# Design review: an antibody Fv against a HicB-like antitoxin

The target is a HicB-like antitoxin of toxin-antitoxin system domain-containing protein, or possibly one domain of it.

Target sequence: MKFKVILEPQPEGGYVAYVPALPGCMSQGETKEEALKNIKEAIELYLEVLEERRMGKTLKKFVKHSDKTQIVEVSL

Starting Fv, with VH and VL each numbered sequentially: VH: QVQLVQSGAEVKKPGASVKVSCKAFGYTFTESLIHWVRQAPGQGLEWVGWINAQNGMTRYAQKFQGRVTMTRDTSISTAYMELSRLRSDDTAVYYCARQQLFGYAAMDSWGQGTMVTVSS VL: DIQMTQSPSSVSASVGDRVTIACQASQYVDDFLNWYQQRPGKAPQLLIYKASSLQSGVPSRFSGSGSGTDFTLTINSLQPEDFATYYCQQAFILPYTFGGGTKLEIK

Predicted complex (target, then binder):
Amino acid sequence: MKFKVILEPQPEGGYVAYVPALPGCMSQGETKEEALKNIKEAIELYLEVLEERRMGKTLKKFVKHSDKTQIVEVSL
Amino acid sequence: QVQLVQSGAEVKKPGASVKVSCKAFGYTFTESLIHWVRQAPGQGLEWVGWINAQNGMTRYAQKFQGRVTMTRDTSISTAYMELSRLRSDDTAVYYCARQQLFGYAAMDSWGQGTMVTVSS
Amino acid sequence: DIQMTQSPSSVSASVGDRVTIACQASQYVDDFLNWYQQRPGKAPQLLIYKASSLQSGVPSRFSGSGSGTDFTLTINSLQPEDFATYYCQQAFILPYTFGGGTKLEIK
């Protein structure tokens, strides 16, 4: 999976990185290489949280379906 | 239902400061960015900046850097924008708007606006 | 900063007409382009996000298209409630920036 990353040089030196497709996903580093490494880690954590939220929303939707519906946990 | 409720209109003199509040209802406040967007009378929309309600990180448009401070209080689901050293061209309606973390990059819910008038 | 240029700045149209509004970015913004509607005296409302995705509750007569730098909002079969000002906004590079607006007036 590929994401476009915006690198912004800072006046005091170093870089801030952010991902337009992932609101709030940001990192920084002293060099371009460090900032890119850090944003990759931030993206991986962001996607992990996003996957957990999708699992939670799916389960909530299932529970609201009917009084006779059983709650079943599905491993991915 | 998602709702953002802003503080009331303000009249200020040049050189003063103003602090506008934006209280969130109907969603988890910390799972959002809160944007501030202003509109001078008869003019278009101008982005001021945003605050990440989760961690308090901010980004400001360069035009406002050094004069604007955005904060939030997660215990009362409220974001704030303070603009200092006011001048007459800061007269505008100031909107807060929500962008969901883990959603699309769009302002999907807006407050009603706060009129800030700067006059001598 | 990325400049967003809307055209036309105003348009006069009748109920039932098809209206097209253009938005051009000064730099590449991928599909991170949103459209907002602002009725007189009201806050803006999100219509379309990510160039072509319709926000929940928005009538299907609204549609968006484009990518890169050139974008279009189309309103098919104009209704009385559609007379408003429309803004495009890029969400690709900070600071986020808006177009100058297109005022849609009843003929």
């Amino acid at each position: 999976m590929k994401f476009k990353v915006i690198l912004e040089p800072q006046p005091e030196g170093g870089y801030v990185a952010y991902v337009p497709a992932l609101p709030g996903c940001m990192s920084q580093g002293e060099t371009k290489e460090e900032a890119l490494k850090n944003i990759k880690e931030a993206i991986e954590l962001y996607l992990e949280v996003l996957e957990e939220r999708r699992m939670g929303k799916t389960l909530k939707k299932f529970v609201k379906h009917s009084d006779k519906t059983q709650i079943v946990e599905v491993s991915l | 239902q998602v709702q953002l409720v802003q503080s009331g209109a303000e009249v200020k003199k040049p050189g003063a400061s103003v602090k506008v509040s934006c209280k969130a209802f109907g969603y988890t406040f910390t799972e959002s960015l809160i944007h501030w967007v202003r509109q001078a009378p008869g003019q278009g929309l101008e982005w001021v900046g945003w605050i990440n309600a989760q961690n308090g990180m901010t980004r400001y448009a360069q035009k406002f850097q050094g004069r604007v401070t955005m904060t939030r209080d997660t215990s009362i689901s409220t974001a704030y924008m303070e603009l200092s050293r006011l001048r007459s061209d800061d007269t505008a309606v100031y909107y807060c708007a929500r962008q969901q973390l883990f959603g699309y990059a769009a302002m999907d819910s807006w407050g009603q606006g706060t009129m800030v008038t700067v006059s001598s | 900063d990325i400049q967003m240029t809307q055209s036309p700045s105003s348009v006069s149209a009748s109920v039932g007409d098809r209206v097209t509004i253009a938005c051009q970015a000064s730099q590449y913004v991928d599909d991170f382009l949103n459209w907002y509607q602002q009725r007189p005296g009201k806050a803006p409302q999100l219509l379309i996000y990510k160039a072509s995705s319709l926000q929940s509750g928005v009538p299907s007569r609204f549609s968006g298209s484009g990518s890169g730098t050139d974008f279009t909002l189309t309103i098919n079969s104009l209704q009385p409630e559609d007379f408003a000002t429309y803004y495009c906004q890029q969400a690709f590079i900070l600071p986020y920036t808006f177009g100058g607006g297109t005022k849609l007036e009843i003929k």

Every structure and outcome here is computed, and none is measured in an experiment.

## 1. VH p.Phe102Tyr + VL p.Leu94Tyr

Applied to the starting Fv, this pair is predicted to benefit binding, and the variant becomes the parent, the best design so far. VH Tyr102 adds a hydroxyl while keeping phenylalanine's backbone hydrogen bond to target Tyr46 and its fit against the target's helical Tyr46, Val49, Leu50 and Arg53. VL Tyr94 likewise retains leucine's packing and backbone bond with target Tyr18, while VH Arg59 leaves target Met26. These contacts do not explain the gain or assign it to either swap.

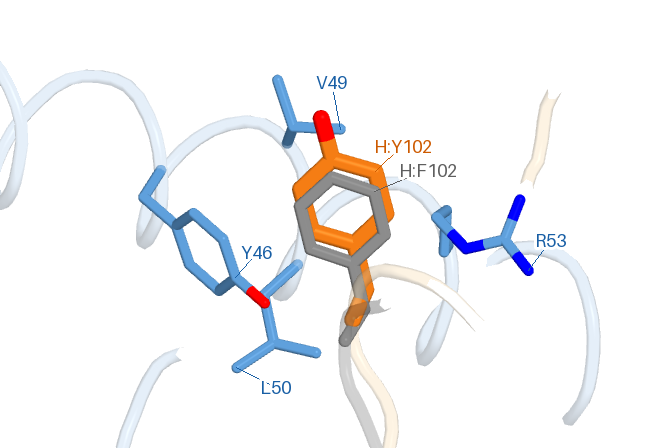
VH p.Phe102Tyr is shown with target Tyr46, Val49, Leu50 and Arg53, with the old side chain gray, the new one orange and target residues blue. The close-ups each come from a single predicted structure, whose polar contacts are dashed; the text follows the consensus of the predictions, so the two can differ.

## 2. VH p.Tyr104Pro

In the computational screen, VH p.Tyr104Pro is predicted to strengthen binding, and it carries forward. This CDR-H3 position only grazes target Pro23 before and after, though elsewhere VL Asp30 picks up packing against target Lys4. Proline may help by stiffening the loop or by removing an aromatic ring that contributes little.

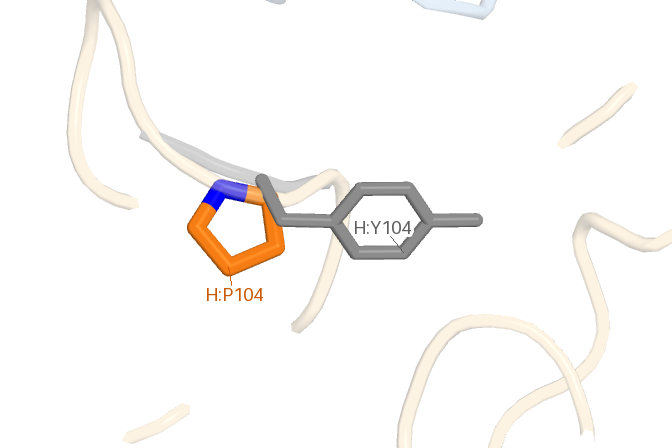
VH p.Tyr104Pro is shown with no target residue close enough to draw.

## 3. VH p.Arg59Asp + VL p.Asp30Thr

This variant looks like a large step backward in predicted binding, so the parent stays. In the parent, VH Arg59 forms a salt bridge with target Glu8, and VL Asp30 forms another with target Lys4. The swaps reverse the first binder charge and remove the second. Lost charge pairing is a plausible cause, but the variant cannot be placed reliably on the target, so its contacts are unknown.

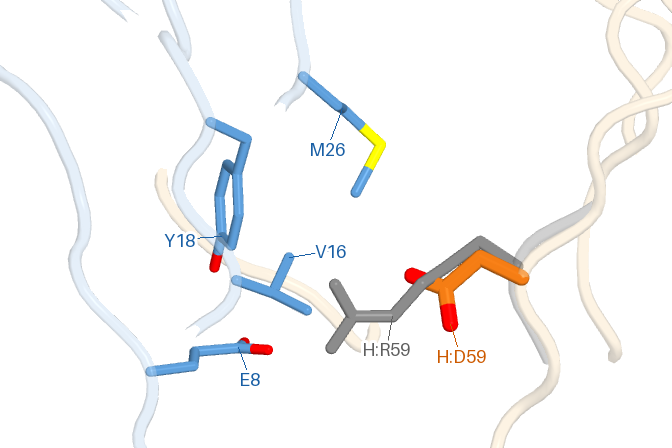
VH p.Arg59Asp is overlaid on the parent's pose beside target Glu8, Val16, Tyr18 and Met26.

## 4. VH p.Ala105Trp + VL p.Tyr94Ile

The computed effect of these swaps on binding is strongly unfavorable, and neither is kept. VH Ala105 only brushes target Pro20 and Pro23, whereas tryptophan lies against target Ala21 and Pro23 and hydrogen-bonds to that alanine's backbone. VL Ile94 keeps the packing and backbone bond with target Tyr18, and VH Arg59 regains target Met26. The added contacts do not explain the loss. Tryptophan may strain the loop, or the ring at VL 94 may be missed.

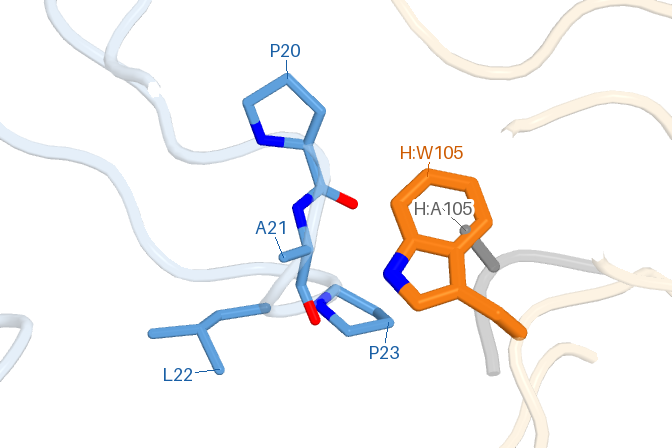
VH p.Ala105Trp is shown beside target Pro20, Ala21, Leu22 and Pro23.

## 5. VH p.Pro104Ile + VH p.Ala105Pro

With these swaps, the binder is expected to grip the target more tightly than the parent does, and both carry forward. Contact stays faint, with VH 104 near target Pro23 and VH 105 near target Pro20 and Pro23. Moving the proline one place along, with a branched residue before it, may favor a suitable CDR-H3 shape, but no new contact accounts for the gain.

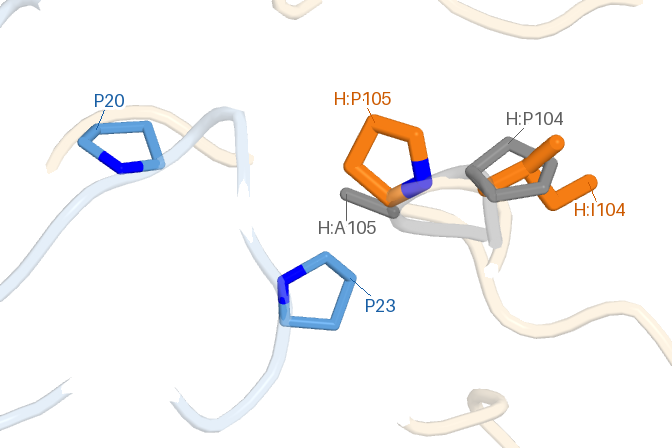
VH p.Pro104Ile + VH p.Ala105Pro is shown with target Pro20 and Pro23.

## 6. VL p.Tyr94Pro

Applied to this parent, VL p.Tyr94Pro is predicted to be highly detrimental to binding and is dropped. Proline still rests against target Tyr18, but the backbone hydrogen bond between this CDR-L3 position and that strand residue disappears. Proline has no amide hydrogen to donate and restricts backbone geometry, either of which could cost the bond.

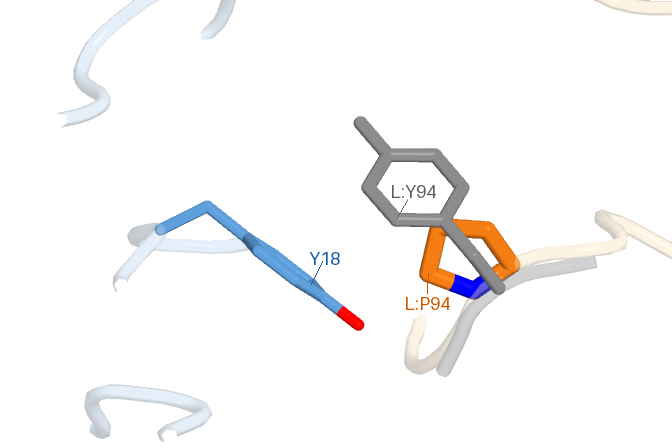
VL p.Tyr94Pro is shown beside target Tyr18, with the parent overlaid on the variant's pose.

## 7. VH p.Tyr102Val

The screen predicts that VH p.Tyr102Val greatly weakens binding, so tyrosine stays. Its ring spans target Tyr46, Val49, Leu50 and Arg53, of which valine reaches only Leu50. The backbone bond to target Tyr46 passes to VH Leu101, and VH Trp50 gains target Gly24. Meanwhile, VH Glu31 loses its salt bridge with target Arg53, and VL Tyr28 leaves target Lys4. A short side chain appears unable to cover this helix face.

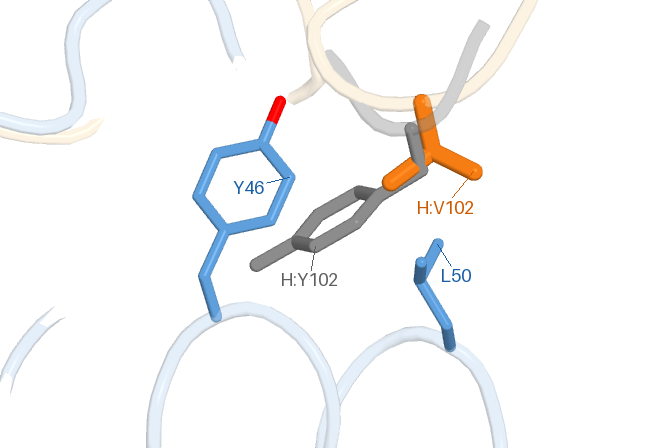
VH p.Tyr102Val is shown beside target Tyr46 and Leu50, with the parent overlaid on the variant's pose.

## 8. VH p.Leu101Phe + VL p.Ala91Phe

As modelled, this pair looks like a step backward and is set aside. VH Leu101 skims target Pro23, Gly24 and Tyr46, while phenylalanine settles onto that glycine. VL 91 hardly reaches target Pro20 with either side chain, and VL Tyr28 loses its contact with target Lys4. The extra bulk may disturb the neighboring loops, though neither ring can be singled out.

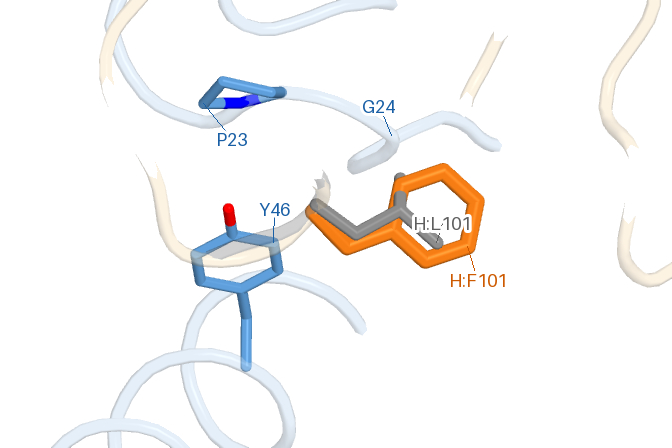
VH p.Leu101Phe is shown with target Pro23, Gly24 and Tyr46.

## 9. VH p.Tyr102Thr

The predicted effect of VH p.Tyr102Thr on binding is unfavorable, and the parent stands. Like valine, threonine reduces the broad helix contact to target Leu50 alone. Again VH Leu101 takes over the backbone bond to target Tyr46, and VL Tyr28 leaves target Lys4. With both polar and nonpolar short residues losing ground, the ring's reach is probably what matters.

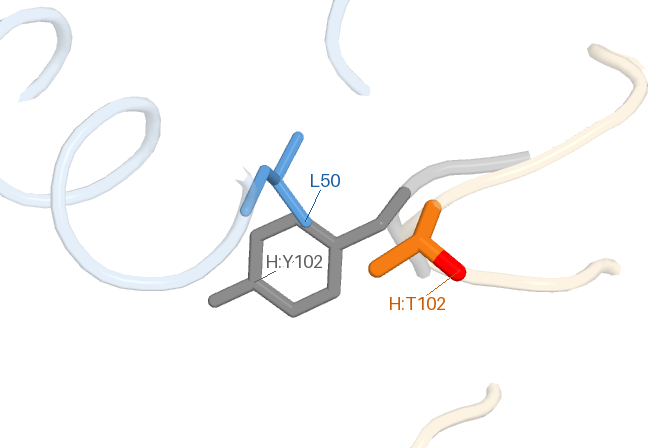
VH p.Tyr102Thr is shown beside target Leu50, with the parent overlaid on the variant's pose.

## 10. VH p.Trp50Ser + VL p.Phe32Trp

Once these swaps are made, the binder is expected to hold the target more loosely than the parent does, so neither is kept. VH Trp50 in CDR-H2 lies against target Met26, whereas serine makes no lasting contact. VL Trp32 covers target Pro20 and Ala21 as phenylalanine does. Uncovering the hydrophobic methionine is the likelier cost, although the swaps are not tested separately.

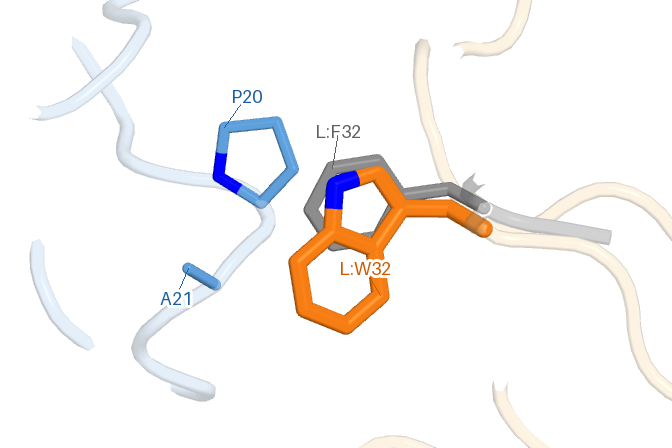
VL p.Phe32Trp is shown with target Pro20 and Ala21.

## 11. VH p.Gly103Lys + VL p.Asp30Tyr

In this binder, the pair is predicted to be severely detrimental to binding and is dropped. The parent's VH Gly103 lightly touches target Pro23 and Tyr46, and VL Asp30 pairs with target Lys4. The variant has no trustworthy pose for comparison. Lysine may crowd a spot suited to glycine, and tyrosine cannot supply aspartate's negative charge.

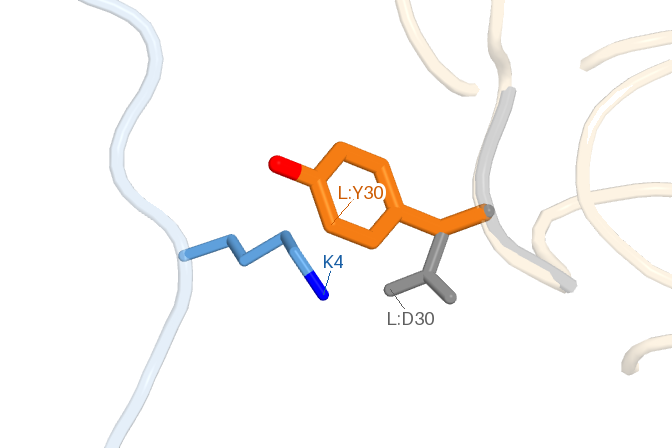
VL p.Asp30Tyr is overlaid on the parent's pose beside target Lys4.

## 12. VH p.Leu101Asn

In the screen, VH p.Leu101Asn is predicted to weaken binding, so leucine stays. Both residues make only glancing contact with target Pro23, Gly24 and Tyr46, which leaves the loss unexplained. A polar amide may suit these largely nonpolar surroundings less well.

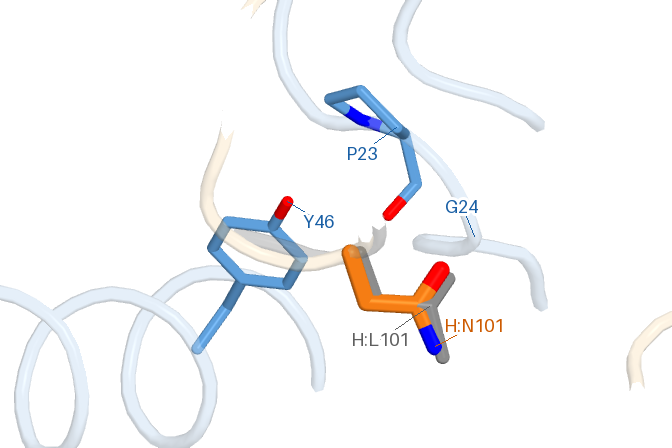
VH p.Leu101Asn is shown beside target Pro23, Gly24 and Tyr46, with the parent overlaid on the variant's pose.

## 13. VH p.Ile104Trp

VH p.Ile104Trp looks like a major setback for predicted binding and is not kept. Isoleucine's faint touch on target Pro23 gives way to no stable contact, and VL Tyr28 and Asp30 both stop packing against target Lys4. Together with the gain from replacing tyrosine in variant 2, this suggests that large aromatics here disturb how the Fv sits.

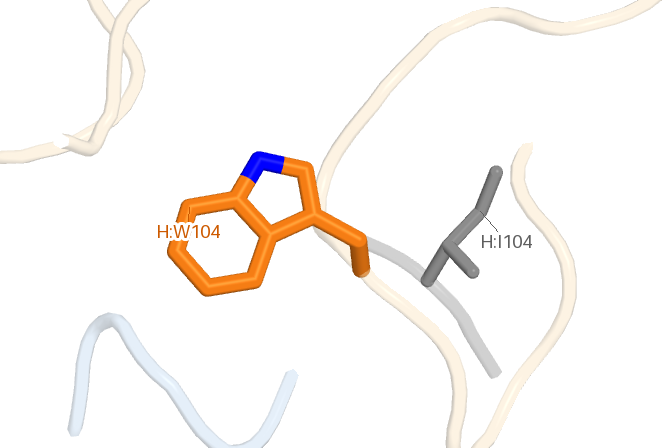
VH p.Ile104Trp is shown with no target residue near enough to draw.

## 14. VH p.Gln99Ile

The computed effect of VH p.Gln99Ile on binding is strongly favorable, and this variant becomes the parent. Both side chains sit against target Pro23 from the start of CDR-H3, so the partner is unchanged. Isoleucine probably matches the nonpolar proline ring better and avoids the cost of stripping water from an amide.

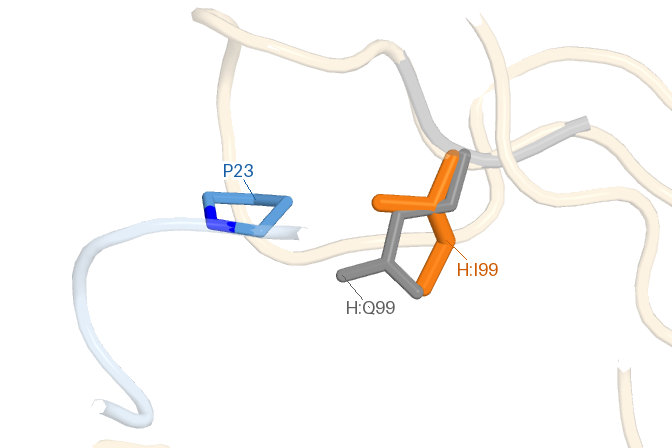
VH p.Gln99Ile is shown with target Pro23.

## 15. VH p.Met107Phe

With VH p.Met107Phe, the binder is expected to grip about as tightly as the parent, which is retained. Neither residue makes a persistent target contact, consistent with a tolerated exchange of hydrophobic side chains outside the binding surface.

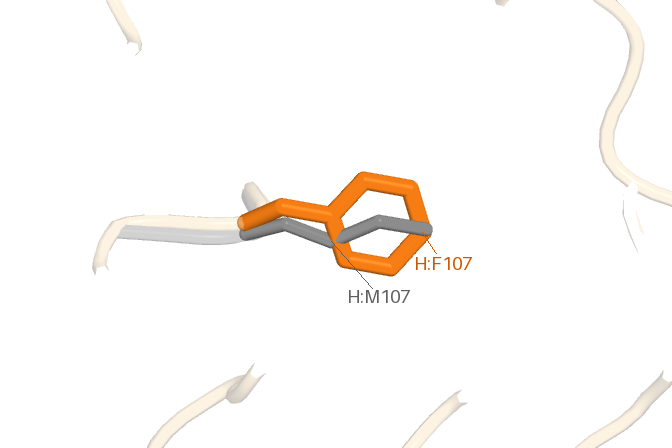
VH p.Met107Phe is shown with no target residue in drawing range.

## 16. VL p.Ile93Leu + VL p.Tyr94Pro

Applied together, these swaps are predicted to be very detrimental to binding, and both are dropped. VL Ile93 rests on target Ile6, whereas leucine only skims target Ile6, Glu8 and Tyr18. VL Pro94 again keeps the packing on target Tyr18 but loses the backbone bond. Proline alone causes a large predicted loss in variant 6, so leucine's share is uncertain.

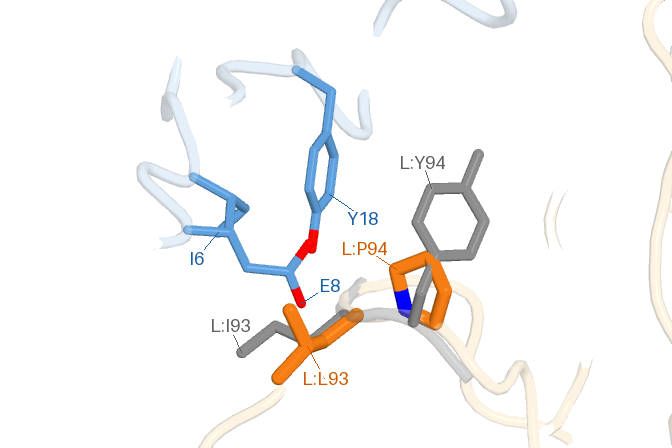
VL p.Ile93Leu + VL p.Tyr94Pro is shown with target Ile6, Glu8 and Tyr18.

## 17. VH p.Leu33Ile

In the prediction, VH p.Leu33Ile looks like a wash, and leucine stays. This CDR-H1 position touches target Gly24 in the parent and target Pro23 in the variant. Moving the side chain's branch point appears to trade one small contact for a comparable one.

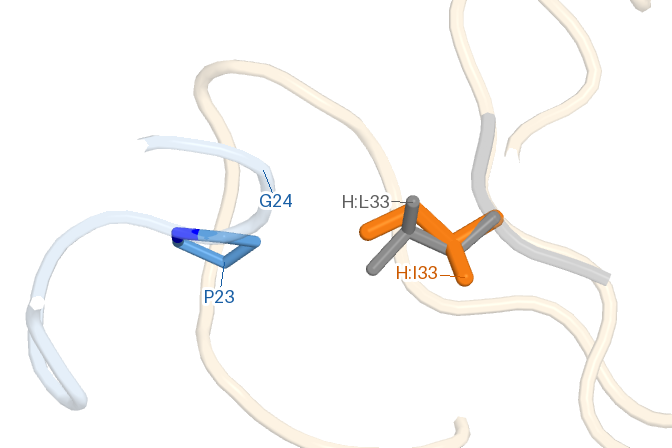
VH p.Leu33Ile is shown with target Pro23 and Gly24.

## The resulting design

Variant 14 is the best overall, with a confidently modelled interface and far better predicted binding than the start. Its net changes are VH p.Gln99Ile + VH p.Phe102Tyr + VH p.Tyr104Ile + VH p.Ala105Pro + VL p.Leu94Tyr.

Final sequence: VH: QVQLVQSGAEVKKPGASVKVSCKAFGYTFTESLIHWVRQAPGQGLEWVGWINAQNGMTRYAQKFQGRVTMTRDTSISTAYMELSRLRSDDTAVYYCARIQLYGIPAMDSWGQGTMVTVSS VL: DIQMTQSPSSVSASVGDRVTIACQASQYVDDFLNWYQQRPGKAPQLLIYKASSLQSGVPSRFSGSGSGTDFTLTINSLQPEDFATYYCQQAFIYPYTFGGGTKLEIK

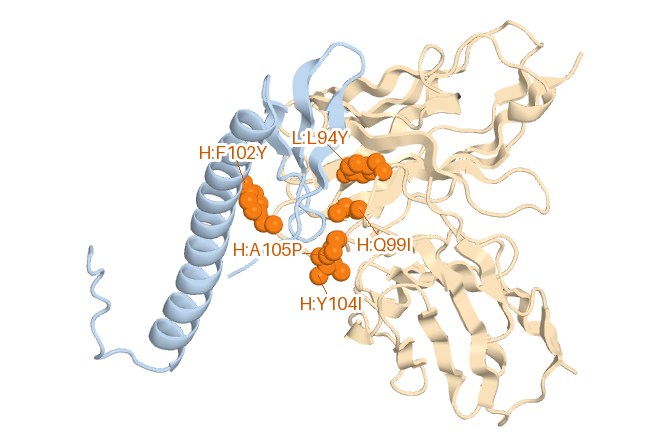
The whole final complex is shown with the target pale blue, the binder pale orange and side chains that differ from the start as orange spheres.

## What this target wants from a binder

The predictions favor an aromatic at VH 102 that spans target Tyr46, Val49, Leu50 and Arg53, with VH Glu31 pairing with that arginine. Against target Pro23 they favor nonpolar isoleucine at VH 99, the clearest gain from a single swap. The preferred loop around these positions has VH Leu101, Gly103, Ile104 and Pro105, which may contribute mainly through shape.

Along the target's strands, the favored design has a backbone hydrogen bond from VL Tyr94 to target Tyr18, with hydrophobic cover from VL Ile93 on target Ile6 and VH Trp50 on target Met26. The aromatics VL Tyr28, Phe32 and Phe92 together cover target Lys4, Ile6, Pro20 and Ala21. Opposite charges join VH Arg59 to target Glu8 and VL Asp30 to target Lys4, though their value is inferred only from paired swaps.

The predictions argue against short side chains at VH 102, asparagine at VH 101, large aromatics at VH 104 and proline at VL 94. Less certainly, because the swaps come in pairs, they also disfavor disrupting those two salt bridges, shrinking VH Trp50, and adding large side chains at VH 101, 103 or 105 or at VL 91.